A phenylalanine sits in a loop of our target, between a glutamate and a serine, with a large hydrophobic ring for a side chain. The protein is listed as a serine/threonine protein kinase from Cystobacterineae, and the sequence may be just one domain of it.

Target sequence: MRIIKRSLLCLCGALLLTTSFGCPATGAGRVALRPDGTPGPEECPEEALKAMRYLRLSVGDSALATLDVNQTDTSPITLYDGPVESMLDEDLGPLESPTRLYGRVWTGGSQVVIRYYAAHPPGGDKVPICAVARLAKGQLKKLPGSKPGMAILEFSVAGVYTVNEFR

The binder is a nanobody of 121 residues, whose variable loops are CDR1, CDR2 and CDR3.

Starting sequence: QVQLQESGGGLVQAGGSLRLSCAASGTIDLIAITGWYRQAPGKEREFVAAIKIDGSSNYADSVKGRFTISRDNAKNTVYLQMNSLKPEDTAVYYCAVLVVPRANLEITGYWGQGTQVTVSS

Folding the sequences together gives this model.
């Protein structure tokens, strides 16, 4: 049996899917970490800035959000490095509750960092945004028992704030 | 500008009951979550119970069935009813709240100063 046949059987729709569905690396790259384990600066994409201006979603607009849609009635909650789906509990400017927020979690620093990149209003299209989860003093503190890649938080909710860049 | 006043701690015999209160005052629009935590000497702080604005609540496994969290919204006060107390429940009990402030201030968590609960055998 020839290697070519196996590659075509490994066909992997993978080869065909690759040619048909674009490059595997179309997403944003990983953000460089600071020495303290928090993500470094990241620009808000122009497409997101345009969308937020069109929607009249202003920098500093805020709303309460449930941090993890999979842990809605839990306190404390556990978050892991990587993707997160949060849910607005209040309207964030024109984004009506319950809008789903798509973001990433970083647990490597002394504080949890959560950055949101998209919102999905009920019955609407997914729209690009830039927002962060915060408590006062800019902190989401980790409880004892947190581990590398994992953070235990006191509360299942936080404020979500629209930003024009990630600092 | 939010102040928390814990009360209701004290000395009690094993099998007894206490009711802790956490009263919030100041410039408050909305309390989203109130939680109770405890810390025994030489131990890490641990979660006890929490109540959300929608009235849903959860408890640490070690207290389920013995402790009940409840809220009086008119008084901005949360209660922890502690029944069937054990010596292992001896700790300083802290309340914590997550507040949505009135004037576009950042959403803020606050801690009380703690109240001592001592359960003697």
């Amino acid at each position: 049996m020839r290697i070519i046949k196996r590659s075509l059987l490994c066909l992997c729709g993978a080869l065909l899917l690759t040619t048909s569905f674009g490059c595997p690396a179309t997403g944003a790259g990983r953000v460089a970490l600071r020495p303290d384990g928090t993500p470094g600066p990241e620009e808000c994409p122009e497409e997101a800035l345009k969308a937020m201006r069109y929607l009249r979603l202003s920098v500093g607009d805020s709303a309460l959000a449930t941090l993890d849609v999979n842990q809605t009635d839990t306190s404390p909650i556990t978050l892991y490095d990587g993707p997160v789906e949060s849910m607005l509990d209040e309207d964030l400017g024109p984004l009506e509750s319950p809008t789903r927020l798509y973001g990433r979690v970083w647990t490597g620093g002394s504080q949890v960092v959560i950055r949101y990149y998209a919102a999905h209003p009920p019955g609407g299209d997914k729209v690009p945004i830039c927002a962060v989860a915060r408590l006062a003093k800019g902190q989401l503190k980790k409880l004892p028992g947190s581990k590398p890649g994992m953070a235990i938080l006191e509360f299942s909710v936080a404020g979500v704030y629209t930003v024009n860049e990630f600092r | 500008q939010v102040q928390l006043q814990e009360s209701g701690g004290g000395l009690v015999q094993a099998g007894g009951s206490l009711r802790l209160s956490c009263a919030a005052s100041g410039t408050i629009d909305l309390i989203a979550i109130t939680g109770w935590y405890r810390q025994a000497p030489g131990k890490e702080r641990e979660f006890v119970a929490a109540i959300k604005i929608d009235g849903s609540s959860n408890y640490a496994d070690s207290v389920k069935g013995r402790f009940t969290i409840s809220r009086d919204n008119a008084k901005n006060t949360v209660y922890l009813q502690m029944n069937s107390l054990k010596p292992e429940d001896t700790a300083v009990y802290y309340c914590a709240v997550l507040v949505v402030p009135r004037a576009n201030l950042e959403i803020t968590g606050y801690w009380g100063q703690g109240t001592q609960v001592t359960v003697s055998s």

Both chains are numbered sequentially, with no antibody numbering scheme. Every structure and binding outcome here is a computer prediction, not a measurement. Each mutant is made from the template, meaning the best design so far, and compared with it. Our first template is the starting nanobody, which has no reliably predicted position on the target.

Q: Where does the T108E/G109S mutant, changed in CDR3, land relative to the template?

A: Above it in predicted binding, and it becomes the template. A defined pose appears, with binder E108 against target K137, while binder S109 hydrogen-bonds to target E154 and rests on the phenylalanine, F155. An acid beside a lysine and a hydroxyl beside a carboxylate are both sensible pairings, but we cannot divide the credit between them.

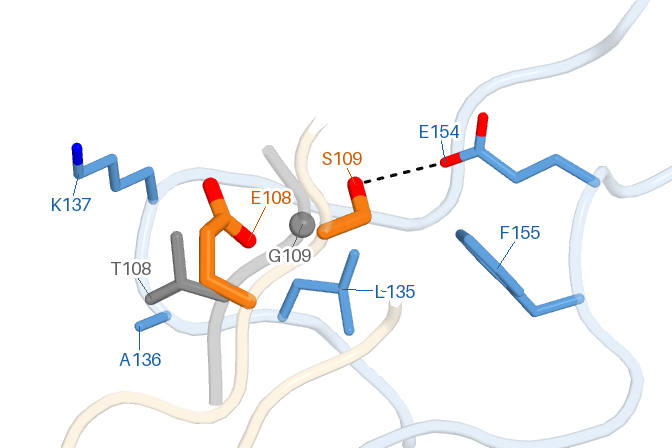
T108E/G109S beside target K137, E154 and F155, with old side chains gray, new ones orange and target residues blue. Each close-up shows one of several predicted models, with close polar atoms joined by dashes; the text goes by what most predictions agree on, which may be fewer bonds.

Q: What is the verdict on L98I in CDR3: tighter, looser or the same?

A: Tighter, by prediction, so we keep it. Isoleucine meets the same hydrophobic patch as leucine, target L135, F155 and V157. Elsewhere, binder R45 gains a salt bridge to target E154, and binder V100 reaches target E90, although binder D29 also comes near that like charge. Moving the side chain's branch closer to the backbone may seat the loop better.

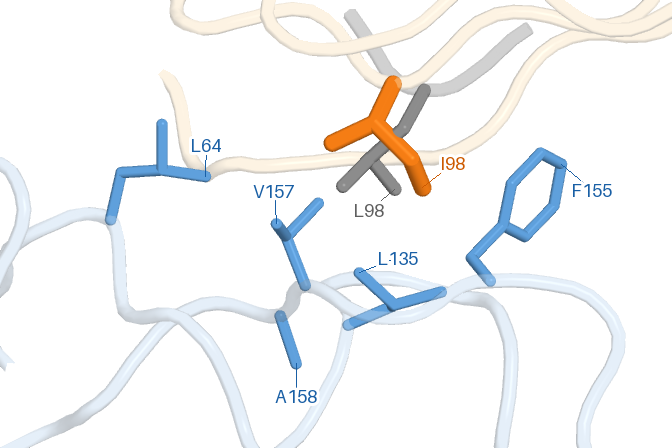
L98I among target L135, F155 and V157.

Q: Is V100I, also in CDR3, expected to enhance or reduce affinity?

A: It is expected to reduce it sharply, and the template stands. Valine lies against target L64 and E90, but with isoleucine the nanobody has no dependable pose. The difference is one methylene, which suggests there is little room to spare here.

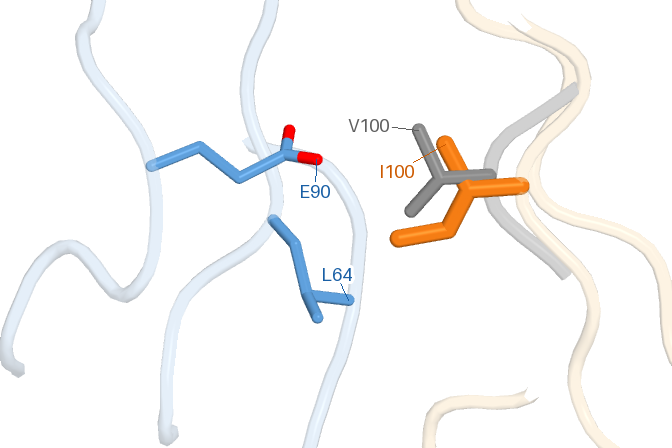
V100I next to target L64 and E90.

Q: Where does L30V/A50I/I107V/E108R, spanning all three CDRs, fall against the template?

A: Far below it in the prediction, so we drop it. The model can no longer place the binder with confidence. In the template, binder L30 and A50 only graze the target. Binder I107 nestles against target A63, L64 and G159, and its backbone hydrogen-bonds to target A136 and Y161. Binder E108 bonds to the backbone of target K137. Shrinking I107 or putting a positive charge near that lysine could each hurt, but neither is tested alone.

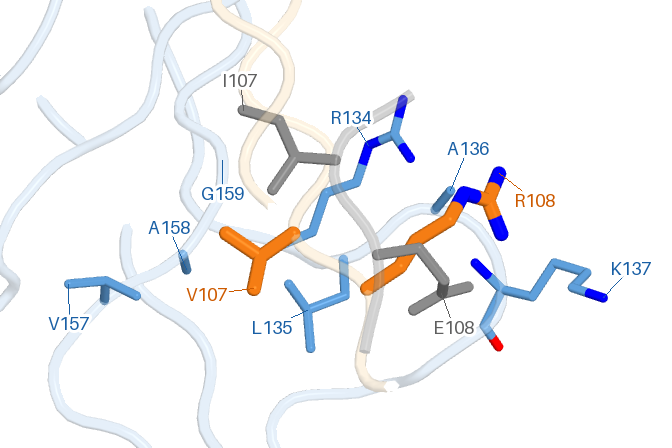
I107V and E108R laid onto the template's pose, near target A136, K137 and G159.

Q: Does E106V in CDR3 bind tighter, looser or the same?

A: Much looser, says the model, and we leave it behind. The glutamate forms a salt bridge with target R134 and lies against A136 and Y161, whereas valine keeps only A136. Binder A96 also loses target F155, and binder V100 loses target L64. Valine therefore seems to disturb how the wider loop sits, so the missing charge need not be the explanation.

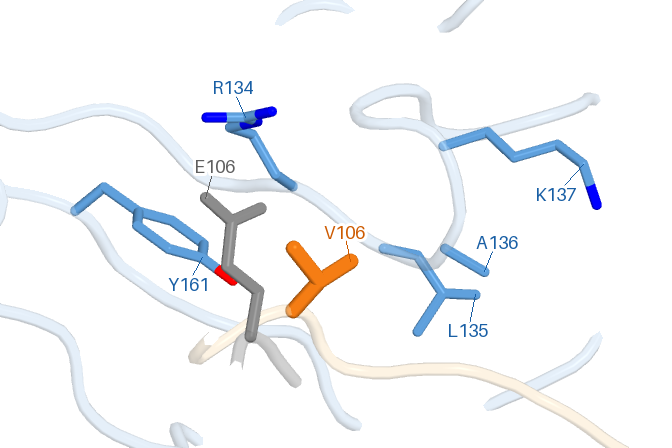
E106V beside target R134, A136 and Y161.

Q: Should we expect L105F, next door in CDR3, to raise or lower affinity?

A: The prediction is that it raises it, and this mutant is our new template. Neither leucine nor phenylalanine makes lasting contact with the target, so the contacts do not explain the gain. An effect on the loop's own shape is possible.

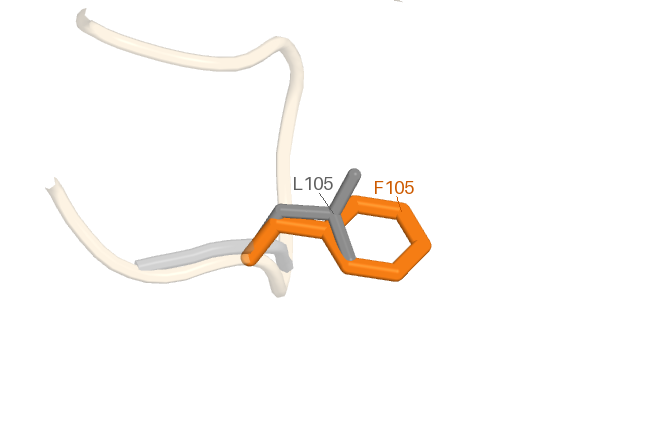
L105F, with no target residue close enough to be drawn.

Q: Where does N58I in CDR2 land?

A: Far below the template in predicted binding, and it is set aside. The asparagine hydrogen-bonds to target T74 and the backbone of S75, which an isoleucine side chain cannot do, and the mutant has no settled pose. This particular template may depend on those bonds to hold CDR2 in place.

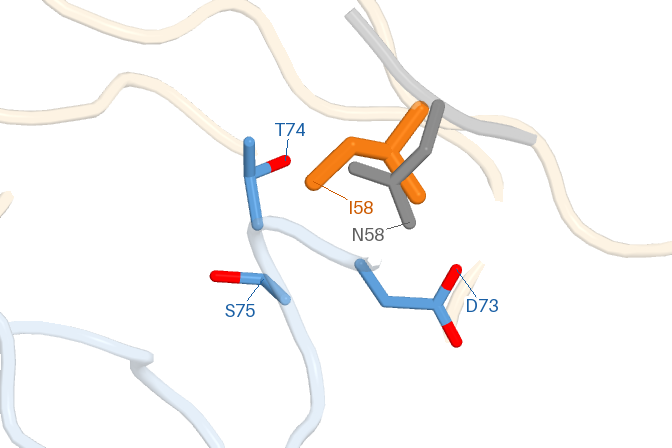
N58I laid onto the template's pose, beside target D73, T74 and S75.

Q: What is the verdict on D29S/D54N, which removes an acid from both CDR1 and CDR2?

A: Far looser in the model, so the template is unchanged. Neither aspartate has a steady partner on the target. Afterward binder S29 still has none, binder N54 just brushes target D89, and the nanobody adopts a different pose. These sparse contacts do not tell us which swap is responsible.

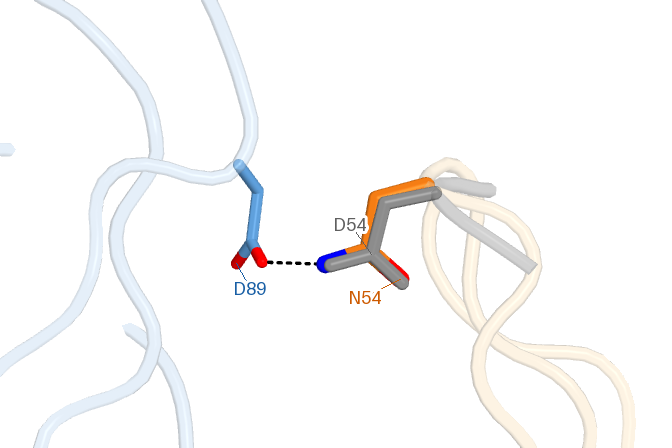
D54N near target D89, with the old binder laid onto the new pose.

Q: Is D54N by itself expected to enhance or reduce affinity?

A: It is expected to reduce it greatly, and we discard it. Binder N54 gains a hydrogen bond to target D89. Meanwhile binder K52 loses its contact with target T74, and binder N58 loses its bonds to target T74 and S75. The new bond may draw CDR2 into a poorer arrangement. Notice that adding a hydrogen bond does not guarantee a better interface.

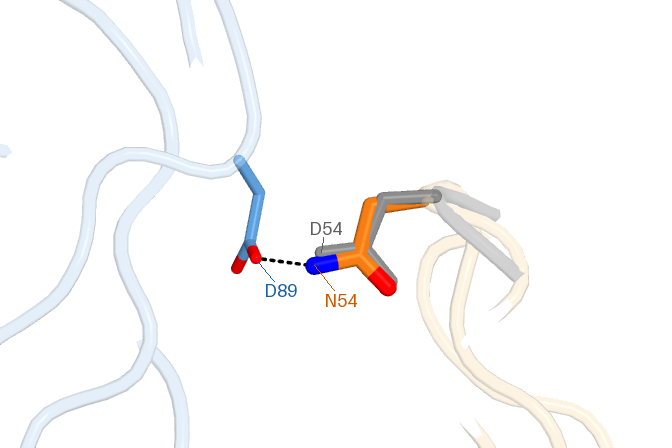
D54N and target D89, with the old binder laid onto the new pose.

Q: Where does I33E/E106P, in CDR1 and CDR3, stand relative to the template?

A: Far above it in predicted binding, and it takes over as template. Binder I33 simply touches target V157, whereas E33 lies along target F155 and S156 and hydrogen-bonds to both the side chain and backbone of S156. Binder P106 retains target A136 but gives up the R134 salt bridge and Y161.

In CDR2, binder K52 trades its packing against target T74 for hydrogen bonds to the backbone of Q71, T72 and T74, while binder N58 loses its earlier bonds. The glutamate plausibly supplies a polar anchor and the proline may stiffen CDR3, though their shares are unknown.

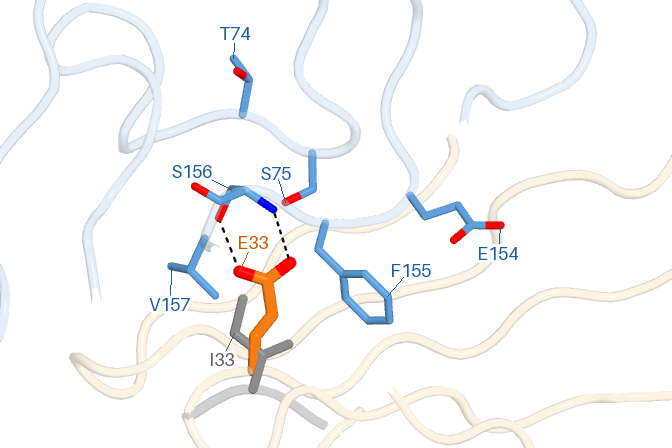
I33E beside target F155, S156 and V157.

Q: Tighter, looser or the same for E33R/A50K/P106M/I107L, across all three CDRs?

A: Much looser by prediction, so none of it carries forward. The pose changes. Binder R33 leaves target S156 for salt bridges with D73 and D89 and a hydrogen bond to T66. Binder K50 meets target D73, and binder M106 stays by target A136. Binder L107 moves to target L135, F155 and V157, without the backbone bonds I107 makes to target A136 and Y161. Attractive charge pairs apparently cannot make up for the arrangement that is lost.

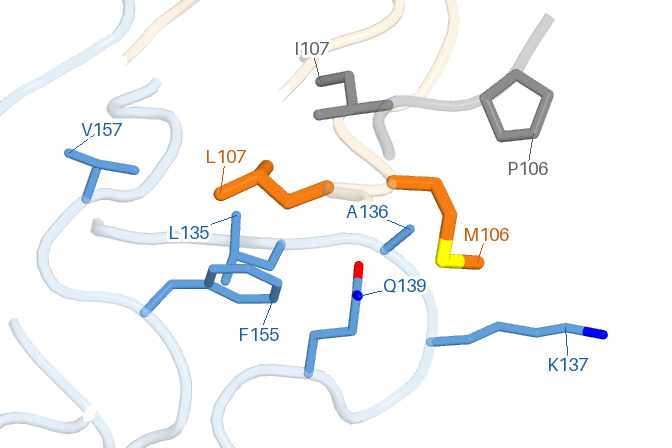
I107L and P106M near target L135, A136, F155 and V157, with the old binder laid onto the new pose.

Q: Is K52M/P106G, in CDR2 and CDR3, expected to strengthen or weaken binding?

A: It is expected to weaken it severely, and we keep the template. Methionine still touches target T74, but it lacks the amino group with which lysine bonds to the backbone of target Q71, T72 and T74. Glycine hardly reaches target A136 and is far more flexible than proline. Binder Y37 also loses target L143, and binder N58 loses target T74 and S75. Either swap could contribute.

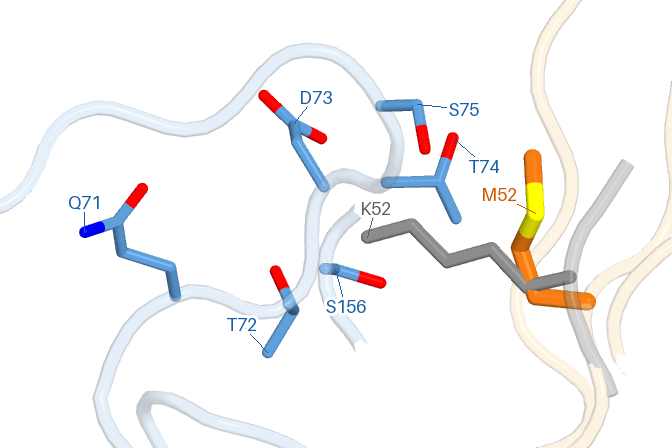
K52M beside target Q71, T72 and T74.

Q: Where does the CDR3 mutant V100N/I107E land?

A: Far below the template in the model, and it goes no further. No trustworthy pose remains. Both original side chains lean on target L64, with binder I107 also against target A63 and G159. Burying an amide or a charge on such a nonpolar surface probably sheds water without offering partners in return.

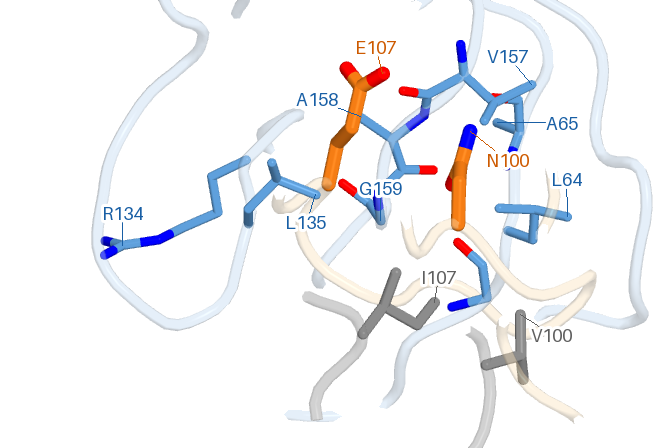
I107E and V100N laid onto the template's pose, near target A63, L64 and G159.

Q: What is the verdict on D29S/T34S/N58I/A103G, which touches every CDR?

A: Tighter, as computed, and all of these swaps enter the template. Binder S29 removes a negative charge near target E90, a likely repulsion. Binder positions 34 and 103 have no steady target contact before or after. Binder I58 lies against target D73, T74 and S75, giving up the asparagine's hydrogen bonds to D73 and S75. Binder K52 gains a bond to target S156 while losing T72, and binder W111 reaches target F155.

Recall that N58I alone abolished the pose earlier. Perhaps E33 and K52 now hold this region well enough to accommodate it, but no single swap can claim the gain.

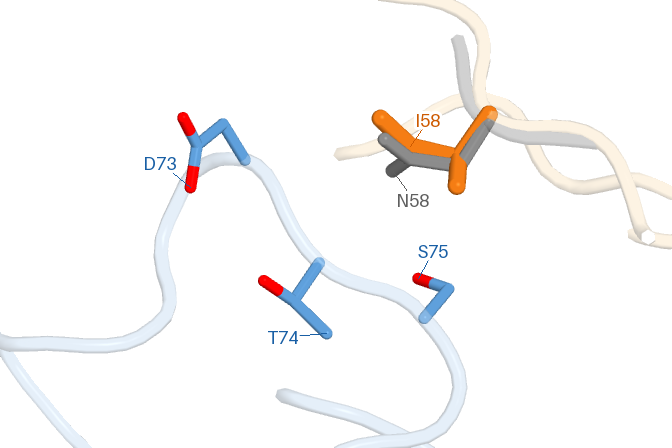
N58I against target D73, T74 and S75.

Q: Is I58F/V97P, in CDR2 and CDR3, expected to enhance or reduce affinity?

A: A large reduction is expected, so the template holds. Binder F58 keeps target T74 and S75 but not D73. Binder V97 skims target F155, while P97 skims target A136 instead. The pose shifts, and the binder loses the R45 salt bridge to target E154, the K52 bond to target S75 and the I53 contact with target D89. The bulkier ring or proline's backbone constraint could be the cause.

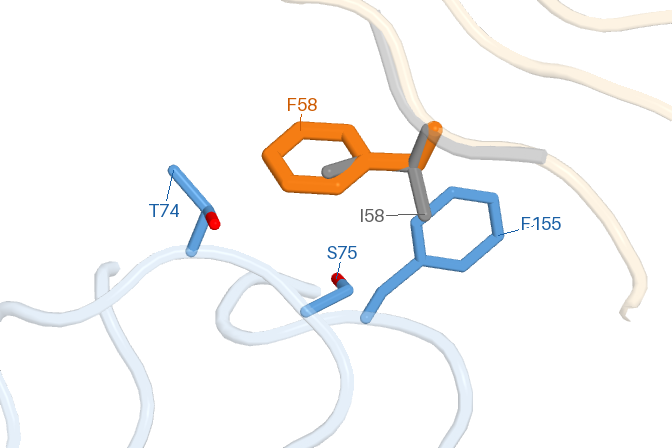
I58F near target T74, S75 and F155, with the old binder laid onto the new pose.

Q: Where does V97L in CDR3 sit relative to the template?

A: About on par in predicted binding, so we stay with valine. Both side chains make only glancing contact with target F155, suggesting that a little extra bulk here has nothing useful to fill.

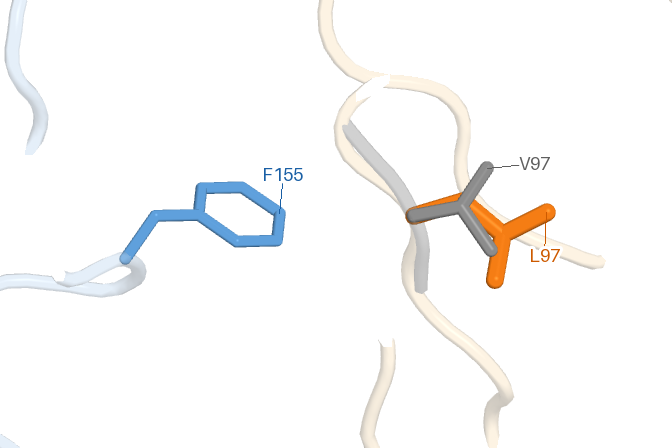
V97L near target F155.

Q: Tighter, looser or the same for D54K in CDR2?

A: About the same, by prediction, and the template keeps its aspartate. That residue only brushes target T72, and lysine finds no steady partner. Charge seems to matter little here, so the earlier D54N result may reflect its particular bond to target D89 or that older template.

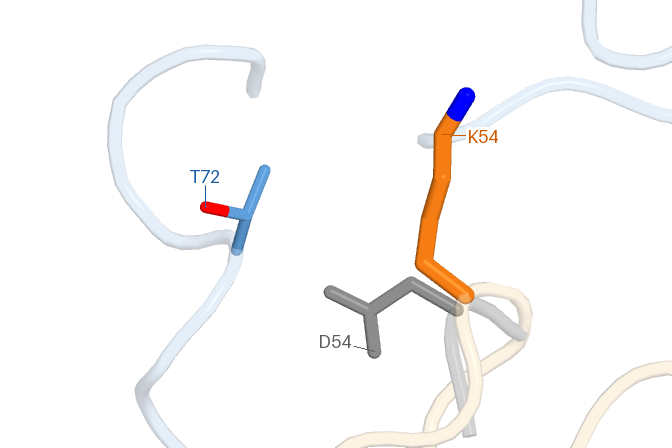
D54K near target T72.

Q: Is E33S/P106E, in CDR1 and CDR3, expected to enhance or reduce affinity?

A: It is expected to reduce it heavily, and we do not adopt it. Binder S33 lacks the glutamate's bonds to target S156 and only grazes V157. Binder E106 recovers its salt bridge to target R134 and its contact with Y161. Binder K52 regains the backbone of target T72 but loses that of Q71 and T74, and binder Y37 loses target L143. The restored salt bridge evidently does not compensate, which fits an anchoring role for E33 without isolating it.

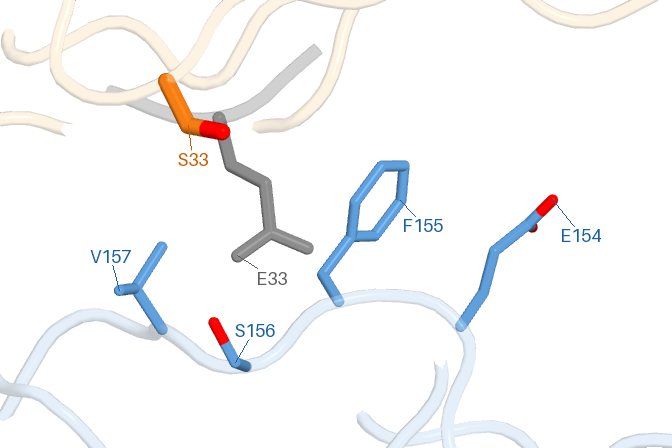
E33S beside target F155, S156 and V157.

The best design overall is thus the template we reach with D29S/T34S/N58I/A103G, which also carries T108E/G109S, L98I, L105F and I33E/E106P. Its predicted binding is far better than the start's, and its interface is modelled with confidence.

Final sequence: QVQLQESGGGLVQAGGSLRLSCAASGTISLIAESGWYRQAPGKEREFVAAIKIDGSSIYADSVKGRFTISRDNAKNTVYLQMNSLKPEDTAVYYCAVIVVPRGNFPIESYWGQGTQVTVSS

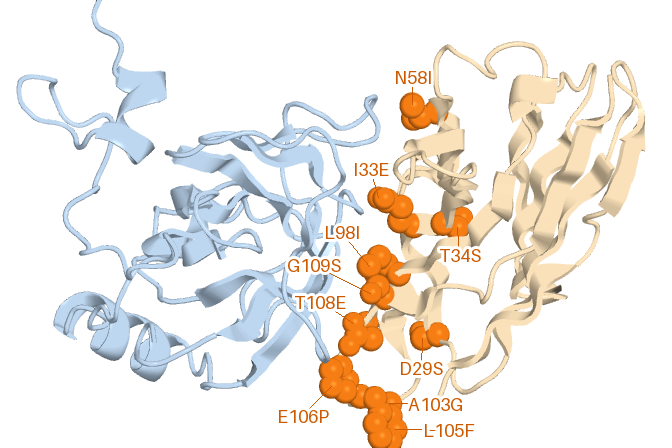
The final complex, with the target pale blue, the binder pale orange and side chains that differ from the start as orange spheres.

So what does this target want? The predictions favor closely fitted aliphatic side chains on its hydrophobic surface: binder I98 against target L135, F155 and V157, and binder V100 and I107 against target L64, with the I107 backbone bonded to target A136 and Y161. Binder A96, S109 and W111 also gather around target F155.

Around that core, they favor polar groups with specific partners: binder E33 for target S156, binder K52 for the target loop from Q71 to S75, binder R45 for target E154, and binder E108 for target K137. Proline at binder 106 and isoleucine at 58 suit the final design, though each enters alongside other swaps. Binder 54 tolerates lysine and 97 tolerates leucine.

The predictions argue against extra bulk at binder 100, valine at 106, and combinations that put polar residues on the target L64 surface or remove E33 or K52. They also discourage trading the established pose for a new salt bridge or hydrogen bond.